# A nanobody against a bacterial DUF2780 protein

The target is a bacterial DUF2780 domain-containing protein: MELIETLVSQLGVDNDQAKGGAGLLFKMVKDKLAGGEFSQIVDKVPEVEDMISAAPDVDGGDGGLMGSIGGLMGSLGGNAGALGTLASLAGGFDKLGLDKGMVSKFIPVVIQFVRDKGGDDLMALVQKVFSGDS

The starting nanobody, numbered sequentially along its chain, is: QVQLQESGGGLVQAGGSLRLSCAASGNIFLYPSTGWYRQAPGKEREFVAGITVGDITYYADSVKGRFTISRDNAKNTVYLQMNSLKPEDTAVYYCAVLPSFDFRRRSEDDYWGQGTQVTVSS

Predicted complex (target, then binder):
């Protein structure tokens, strides 16, 4: 799987960390995008669903936490939501044994992978999810 | 959007050194690679050096061993240390962020700085 190999080679993580971290990022993309938009990603990159399934189960609060943060982010106009989303991702990365600074390193690798598979249109969809996260 | 500002150019004698800086702001974490490119008068813009998000570095053969690219993540700044400068290194130097790990692939999604002049006198 090209994404996992790139994450391992560029960032020095192991296969489980790469798959889990990519899974967390795609899970956030799935949660943020409309269903039709996310389906476009799955059409070009069907292994995304497998990666999402490999994301660490951050307990019953993971889905609730992400959903709760997502709802609050919407209420606060998106910018506060980007900060909360970054904090949630950092927590998930920590459970994988990854430094929280790794989130910012995983994101561009994932975006490049999506561009390679789906071109500029798919890249733009994923970029808009993460561009509010800084 | 990403904004890039080069600095550190100038006039230097052959054999001398300069350090270029590329200060970045905005959503720079969306781009896996940062590169330095240069364009001499009447020539095409050419790759000089690049660094990936994983700190893997690449150099054009013409600068290998003389130039060193590095990054300071705390300052969102990429540096190009240029040693043993030659008159043929005279060019406008540009930094760019790239949406890929291929430093020779150009895209409309590349973001470029405005450039800084480096002049190496004999």
């Amino acid at each position: 799987m090209e994404l996992i190999e790139t994450l391992v080679s560029q960032l020095g993580v192991d296969n489980d960390q790469a798959k889990g971290g990519a899974g967390l990022l795609f899970k956030m993309v799935k949660d943020k995008l409309a269903g039709g938009e996310f389906s476009q990603i799955v059409d070009k990159v069907p292994e995304v669903e497998d990666m999402i399934s490999a994301a660490p189960d951050v307990d019953g609060g993971d889905g609730g936490l992400m959903g709760s943060i997502g709802g609050l982010m919407g209420s606060l106009g998106g910018n506060a939501g980007a900060l909360g989303t970054l904090a949630s991702l950092a927590g998930g990365f920590d459970k994988l044994g990854l430094d929280k600074g790794m989130v910012s390193k995983f994101i561009p690798v994932v975006i490049q992978f999506v561009r390679d598979k789906g071109g500029d249109d798919l890249m733009a969809l994923v970029q808009k999810v993460f561009s509010g996260d800084s | 959007q990403v904004q890039l500002q080069e600095s550190g150019g100038g006039l230097v004698q052959a054999g001398g050194s300069l350090r270029l800086s590329c200060a970045a702001s905005g959503n720079i974490f969306l781009y896996p690679s940062t590169g330095w490119y240069r364009q001499a008068p009447g020539k095409e813009r050419e790759f000089v050096a690049g660094i990936t998000v994983g700190d893997i570095t690449y150099y054009a053969d013409s600068v290998k061993g003389r130039f060193t690219i590095s990054r300071d993540n705390a300052k969102n700044t990429v540096y190009l240390q240029m040693n043993s400068l030659k008159p043929e290194d005279t060019a406008v130097y540009y930094c760019a962020v790239l949406p890929s790990f291929d430093f020779r692939r150009r895209s409309e999604d590349d973001y470029w700085g405005q450039g800084t002049q480096v002049t190496v006198s004999s």

All structures and outcomes here are model predictions, and none comes from an experiment.

## CDR1, CDR2 and the target's helices

If methionine in place of Phe29, serine in place of Val53 and tyrosine in place of Gly54 are introduced into the binder, predicted binding weakens sharply. In the starting design, Phe29 in CDR1 rests against the target's Ile107 and Phe130. In CDR2, Val53 meets the target's Lys105 and Pro108, and Gly54 grazes Gln10 and Leu11. The variant cannot be placed reliably, perhaps through lost nonpolar contact or crowding by the tyrosine.

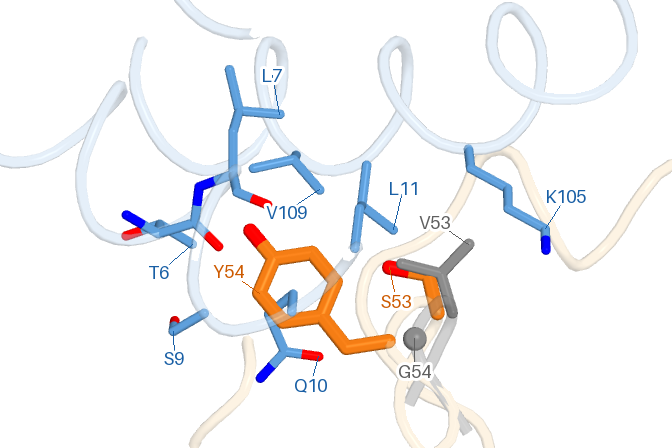
Tyr54 and Ser53 overlaid on the earlier pose near Gln10, Leu11 and Lys105, with old side chains gray, new ones orange and target residues blue. Each close-up shows one of several predicted models, with close polar atoms joined by dashes; the text follows the consensus of the predictions, so the two can differ.

Carrying tyrosine in place of Phe29, leucine in place of Val53 and proline in place of Glu108, the binder is predicted to bind far worse than the running best, still the starting design. No dependable pose emerges. Glu108 has no lasting target contact to lose, but proline could bend CDR3, and the other replacements enlarge side chains already touching the target.

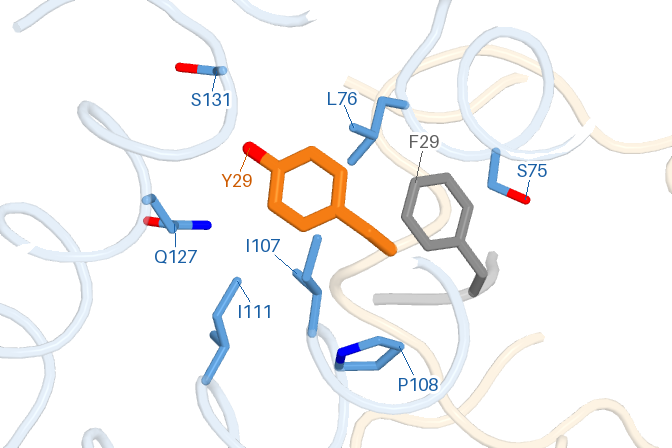
Tyrosine in place of Phe29, near the target's Ile107, Pro108 and Ile111.

The model says isoleucine in place of Leu30, with tyrosine in place of Phe101, greatly weakens the interface. Leu30 lies against the target's Ile111, and Phe101 in CDR3 covers its Thr6, Gln10 and Gln112. Moving a branch and adding a hydroxyl are modest changes, yet the pose becomes uncertain, suggesting a close fit at one or both sites.

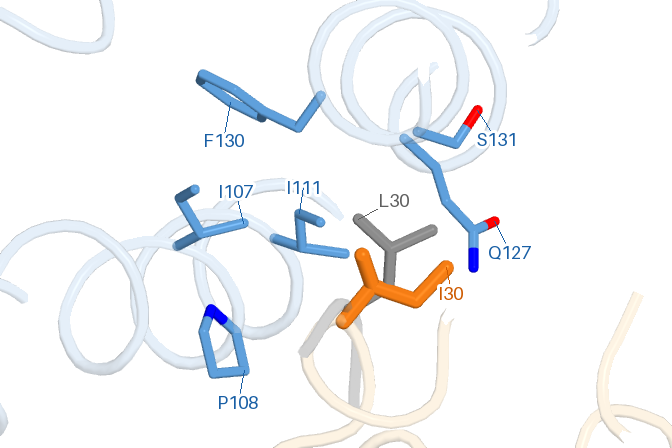
Isoleucine in place of Leu30, near the target's Ile111, Gln127 and Phe130.

With the running best as the baseline, valine in place of Thr52 lowers predicted affinity steeply. Thr52 hydrogen-bonds to the target's Gln10, whereas the valine variant finds no convincing position. Valine has nearly the same shape but a methyl where threonine has a hydroxyl, so this lone replacement suggests that the hydrogen bond matters.

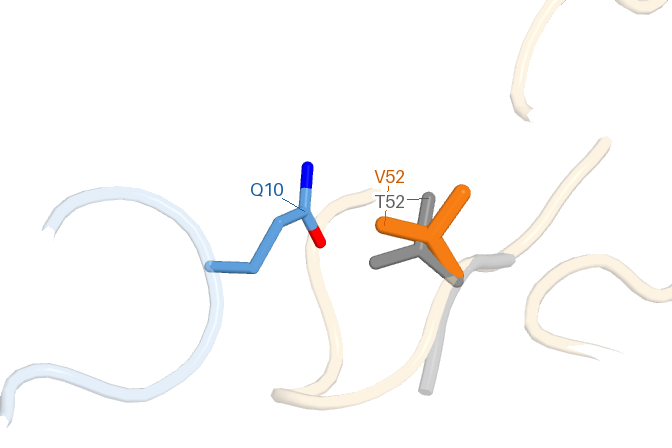
Valine in place of Thr52, overlaid on the earlier pose beside the target's Gln10.

## CDR3 and the surface around the target's Arg115

If serine in place of Asn27 and tryptophan in place of Ser107 are introduced, binding is expected to weaken. Asn27's faint contact with the target's Ser131 disappears. Ser107 hydrogen-bonds to the target's Arg115, which tryptophan only brushes, so the larger side chain seems a poor trade for that bond.

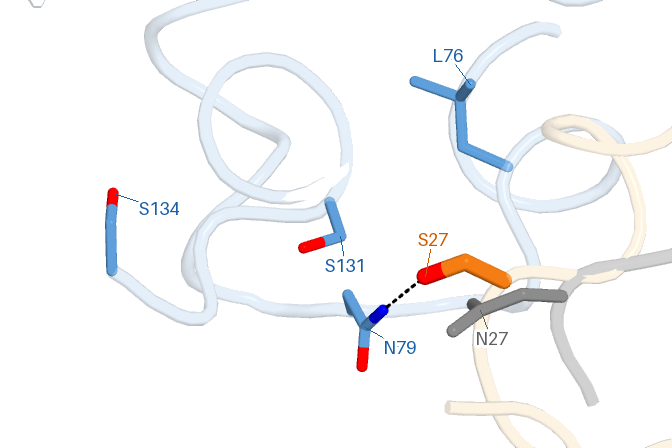
Serine in place of Asn27, near the target's Asn79 and Ser131.

Carrying tyrosine in place of Thr52, serine in place of Gly54 and tryptophan in place of Asp109, the binder is modelled as binding far worse. Asp109 touches the target's Met123 but sits near the like-charged Asp120. Tryptophan removes that charge while adding considerable bulk, and CDR2 gives up its threonine and glycine beside the target's Gln10. With no trustworthy pose, the cause stays open.

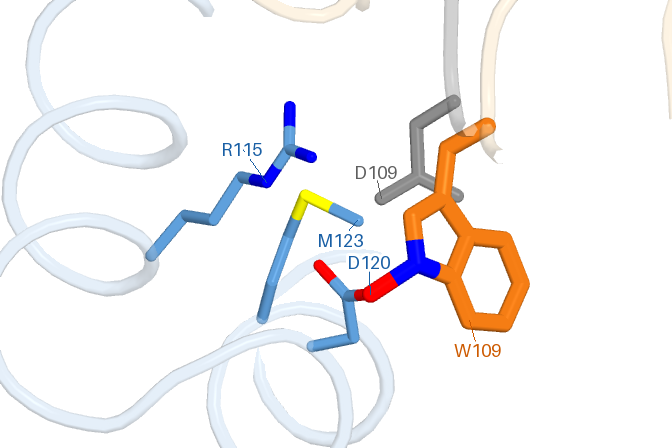
Tryptophan in place of Asp109, near the target's Arg115, Asp120 and Met123.

The model says glutamate in place of Pro99, with isoleucine in place of Phe101, weakens the interface severely. Pro99 leans on the target's Arg115, and glutamate might in principle pair with that positive charge, but the binder has no clear pose to support this. The added charge or the branched isoleucine may suit CDR3 poorly.

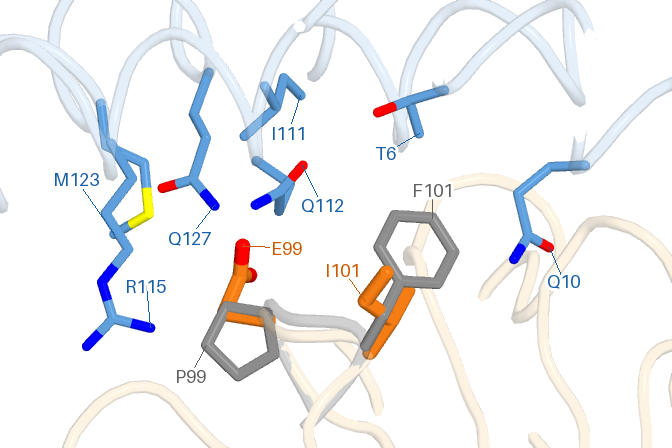
Ile101 and Glu99 overlaid on the earlier pose near the target's Gln10, Gln112 and Arg115.

## CDR1 and CDR3 on either side of the target's Gln112

Against the same baseline, arginine in place of Tyr31 raises predicted affinity, and this variant becomes the running best. Both side chains only skim the target's Pro108 and Gln127, so the contacts do not explain the gain.

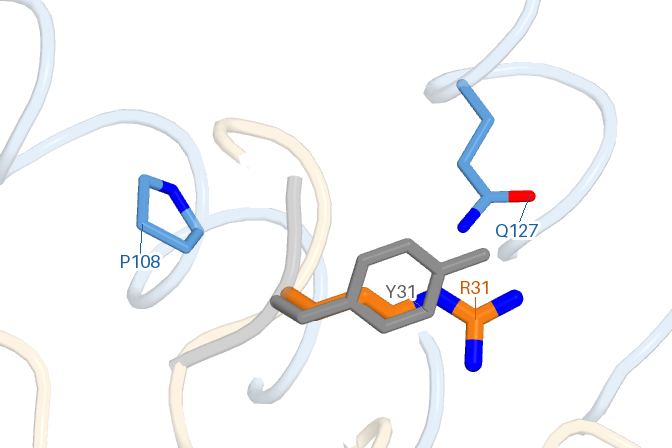
Arginine in place of Tyr31, near the target's Pro108 and Gln127.

If tyrosine in place of Phe101 and proline in place of Ser107 are introduced, predicted binding drops heavily. In the running best, Phe101 spans the target's Thr6, Gln10, Val109 and Gln112, and Ser107 still bonds to Arg115. Proline cannot supply serine's hydroxyl, and tyrosine may be too long for its site. As with the earlier Tyr101 variant, the model cannot settle on a pose.

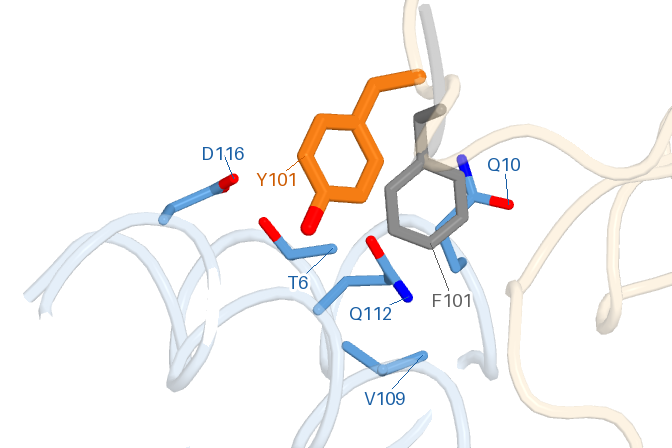
Tyrosine in place of Phe101, near the target's Thr6, Gln10, Val109 and Gln112.

Carrying tyrosine in place of Arg31, alanine in place of Pro99 and leucine in place of Phe101, the binder is predicted to bind better, and all three replacements go forward. The restored Tyr31 lightly touches the target's Pro108, Met123 and Gln127. Ala99 trades proline's firm contact with Arg115 for glancing ones with Gln112, Arg115 and Met123, while Leu101 keeps Gln10 and Gln112 but releases Thr6 and Val109.

Elsewhere, the binder's Asn27 gains a hydrogen bond to the target's Asn79 and Phe29 reaches Leu76, although the binder's Arg105 approaches the like-charged Arg115. Smaller CDR3 side chains may let the nanobody seat differently, but this step cannot separate their contributions.

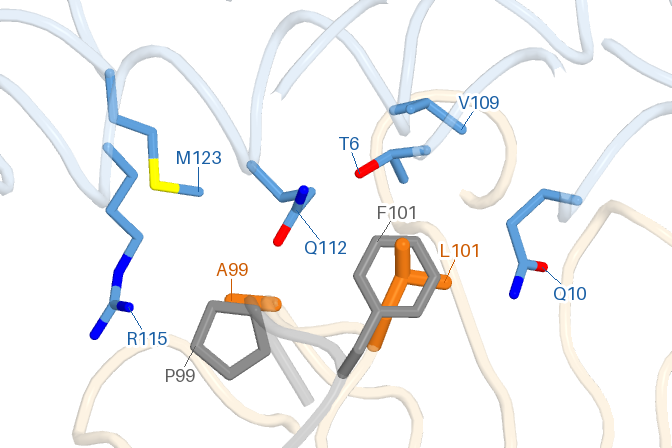
Leucine in place of Phe101 and alanine in place of Pro99, near the target's Gln10, Gln112, Arg115 and Met123.

## CDR1 and the target's Phe130

The model says isoleucine in place of Asn27, leucine in place of Phe29 and glycine in place of Ser100 weaken the interface greatly. Ile27 touches the target's Ser131 but loses the bond to Asn79. Phe29 reaches the target's Leu76, Ala82, Ile107 and Phe130, whereas Leu29 meets only Ser104 and Ile107, so a ring seems to fill this nonpolar patch better. Position 100 stays in slight contact with the target's Gln112.

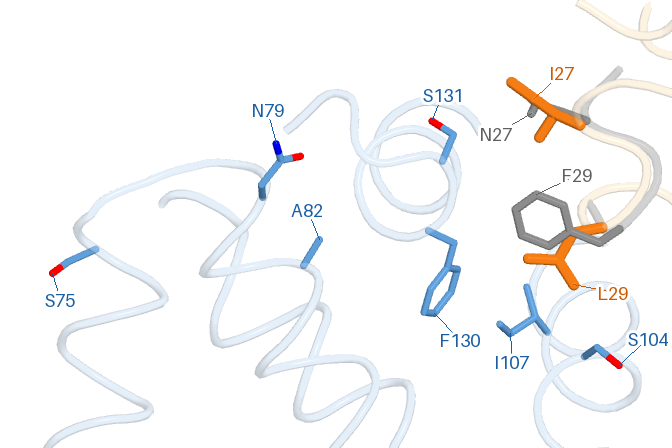
Leucine in place of Phe29 and isoleucine in place of Asn27, near the target's Asn79, Ile107, Phe130 and Ser131.

With the running best as the baseline, tyrosine in place of Phe29 and leucine in place of Thr52 lower computed affinity sharply, leaving the pose unresolved. Tyrosine would bring a hydroxyl into the greasy patch at the target's Ile107 and Phe130, and leucine cannot hydrogen-bond to Gln10. Since valine at position 52 was damaging by itself, the tyrosine's share is uncertain.

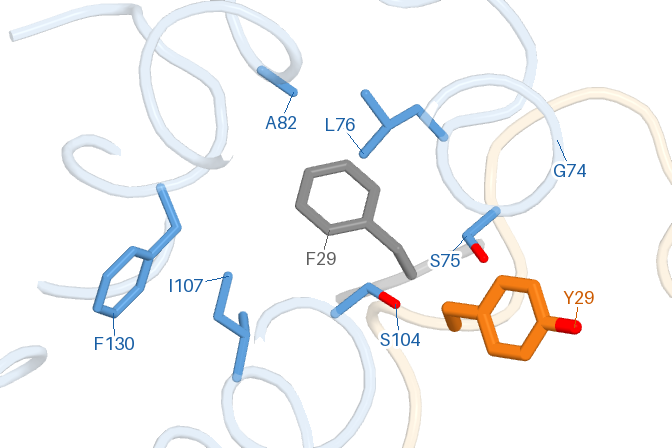
Tyrosine in place of Phe29, overlaid on the earlier pose near the target's Leu76, Ile107 and Phe130.

## The target's Asp120 and Asp133

If lysine in place of Asn27 and serine in place of Asp109 are introduced, predicted binding improves, giving a new running best. Lys27 exchanges the hydrogen bond to the target's Asn79 for contact with Ser131 and a salt bridge to Asp133. Ser109 gives up aspartate's salt bridge to Arg115 and keeps the contact with Met123, while a hydrogen bond to Asp120 replaces the repulsion there. Both replacements plausibly complement the target's acidic residues, though neither is tested alone.

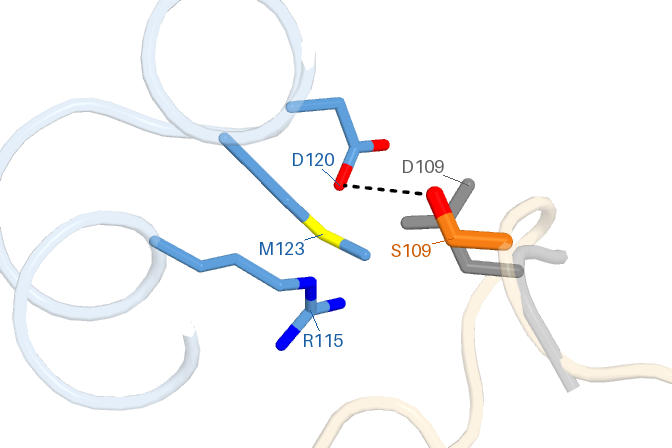
Serine in place of Asp109, near the target's Arg115, Asp120 and Met123.

Carrying asparagine in place of Lys27, glutamate in place of Tyr58 and proline in place of Ala99, the binder is expected to bind worse. The salt bridge to the target's Asp133 goes, as does Tyr58's light touch on Gln10. Position 99 shifts from the target's Met123 back to Arg115. The binder's Arg105 also loses a salt bridge to Asp116, and Ser109 leaves Met123, hinting that proline rearranges CDR3.

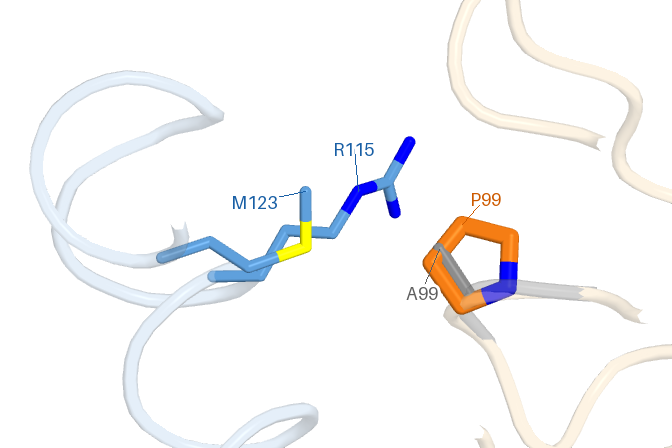
Proline in place of Ala99, near the target's Arg115 and Met123.

The model says asparagine in place of Ser109 leaves the interface about as strong, and serine stays. Both residues hydrogen-bond to the target's Asp120 and lie against Met123, so this site appears to accept either small, neutral hydrogen-bond donor.

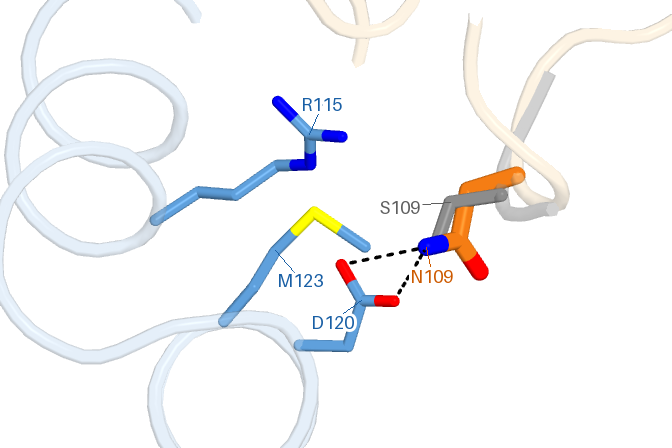
Asparagine in place of Ser109, near the target's Asp120 and Met123.

## The target's Pro108 and the start of CDR1

Relative to the running best, leucine in place of Val53 and phenylalanine in place of Leu101 lower predicted affinity by a wide margin. Leu53 keeps the target's Pro108 and swaps Lys105 for Leu11 and Val109. Phe101 regains Thr6 and Val109, and the Gly54 backbone bonds to Gln10. However, the binder's Phe29 loses the target's Phe130, and Ile56 loses Gln10. The extra bulk may shift the binder away from more valuable contacts.

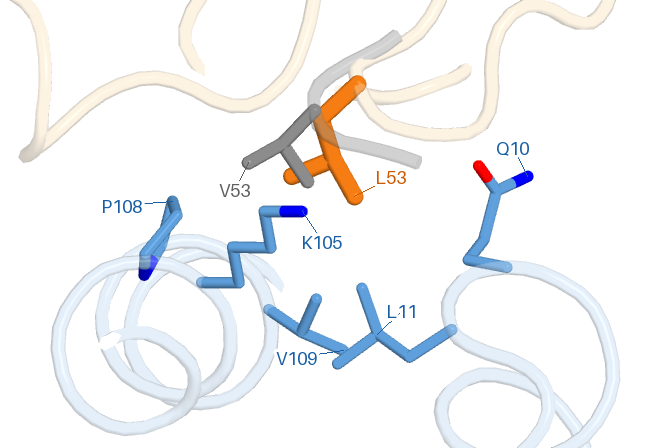
Leucine in place of Val53, near the target's Leu11, Lys105, Pro108 and Val109.

If asparagine in place of Gly26 is introduced, predicted binding weakens greatly. Neither residue holds a contact with the target, yet Phe29 loses the target's Phe130 and Tyr31 loses a hydrogen bond it makes to Gln127 in the running best. Glycine probably permits a backbone shape that positions the rest of CDR1.

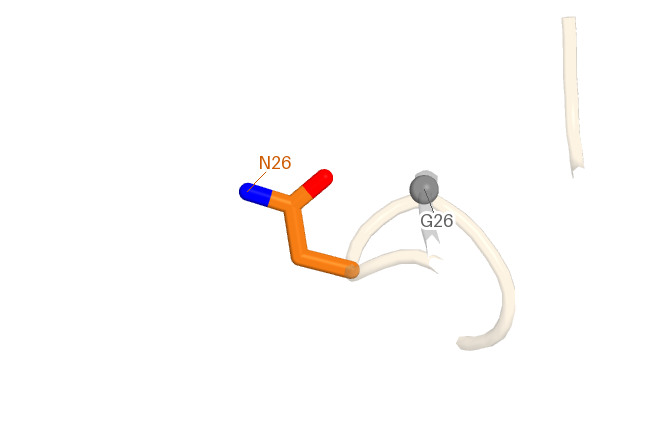
Asparagine in place of Gly26, with no target residue close enough to be drawn.

## What this target wants from a binder

The best design overall carries Lys27, Ala99, Leu101 and Ser109, and is predicted to bind far better than the start, with a confidently modelled interface: QVQLQESGGGLVQAGGSLRLSCAASGKIFLYPSTGWYRQAPGKEREFVAGITVGDITYYADSVKGRFTISRDNAKNTVYLQMNSLKPEDTAVYYCAVLASLDFRRRSESDYWGQGTQVTVSS

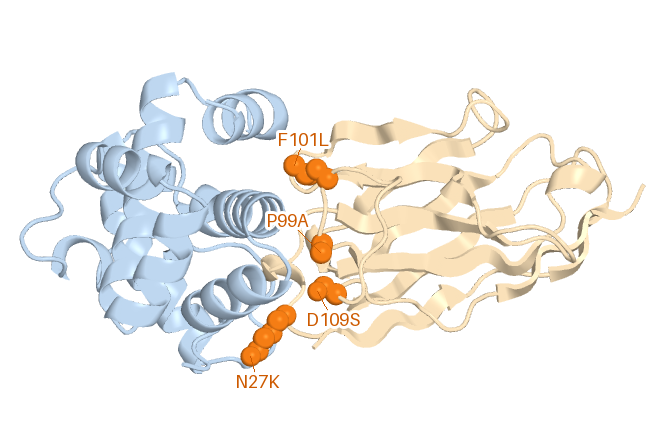
The final complex, with the target pale blue, the binder pale orange and side chains that differ from the start as orange spheres.

The predictions favor a nonpolar CDR1 core, with Phe29 against the target's Ile107 and Phe130 and Leu30 against Ile111. Gly26 appears to support it, and Tyr31 bonds to the target's Gln127, though arginine also fared well there in an earlier design. In CDR2, they favor Thr52's hydroxyl for the target's Gln10 and a compact valine at 53 beside Pro108.

In CDR3, the favored combination is a small Ala99 by the target's Met123, Leu101 against Gln10 and Gln112, and Ser107 bonding to Arg115. The target's acidic residues are best met by complementary partners: Lys27 for Asp133, Arg105 for Asp116, and serine or asparagine at 109 for Asp120.

The clearest things to avoid, each tested alone, are valine at 52 and asparagine at 26. Grouped replacements give less certain warnings against replacing Phe29 or Ser107, enlarging Val53 or Gly54, and putting tyrosine at 101.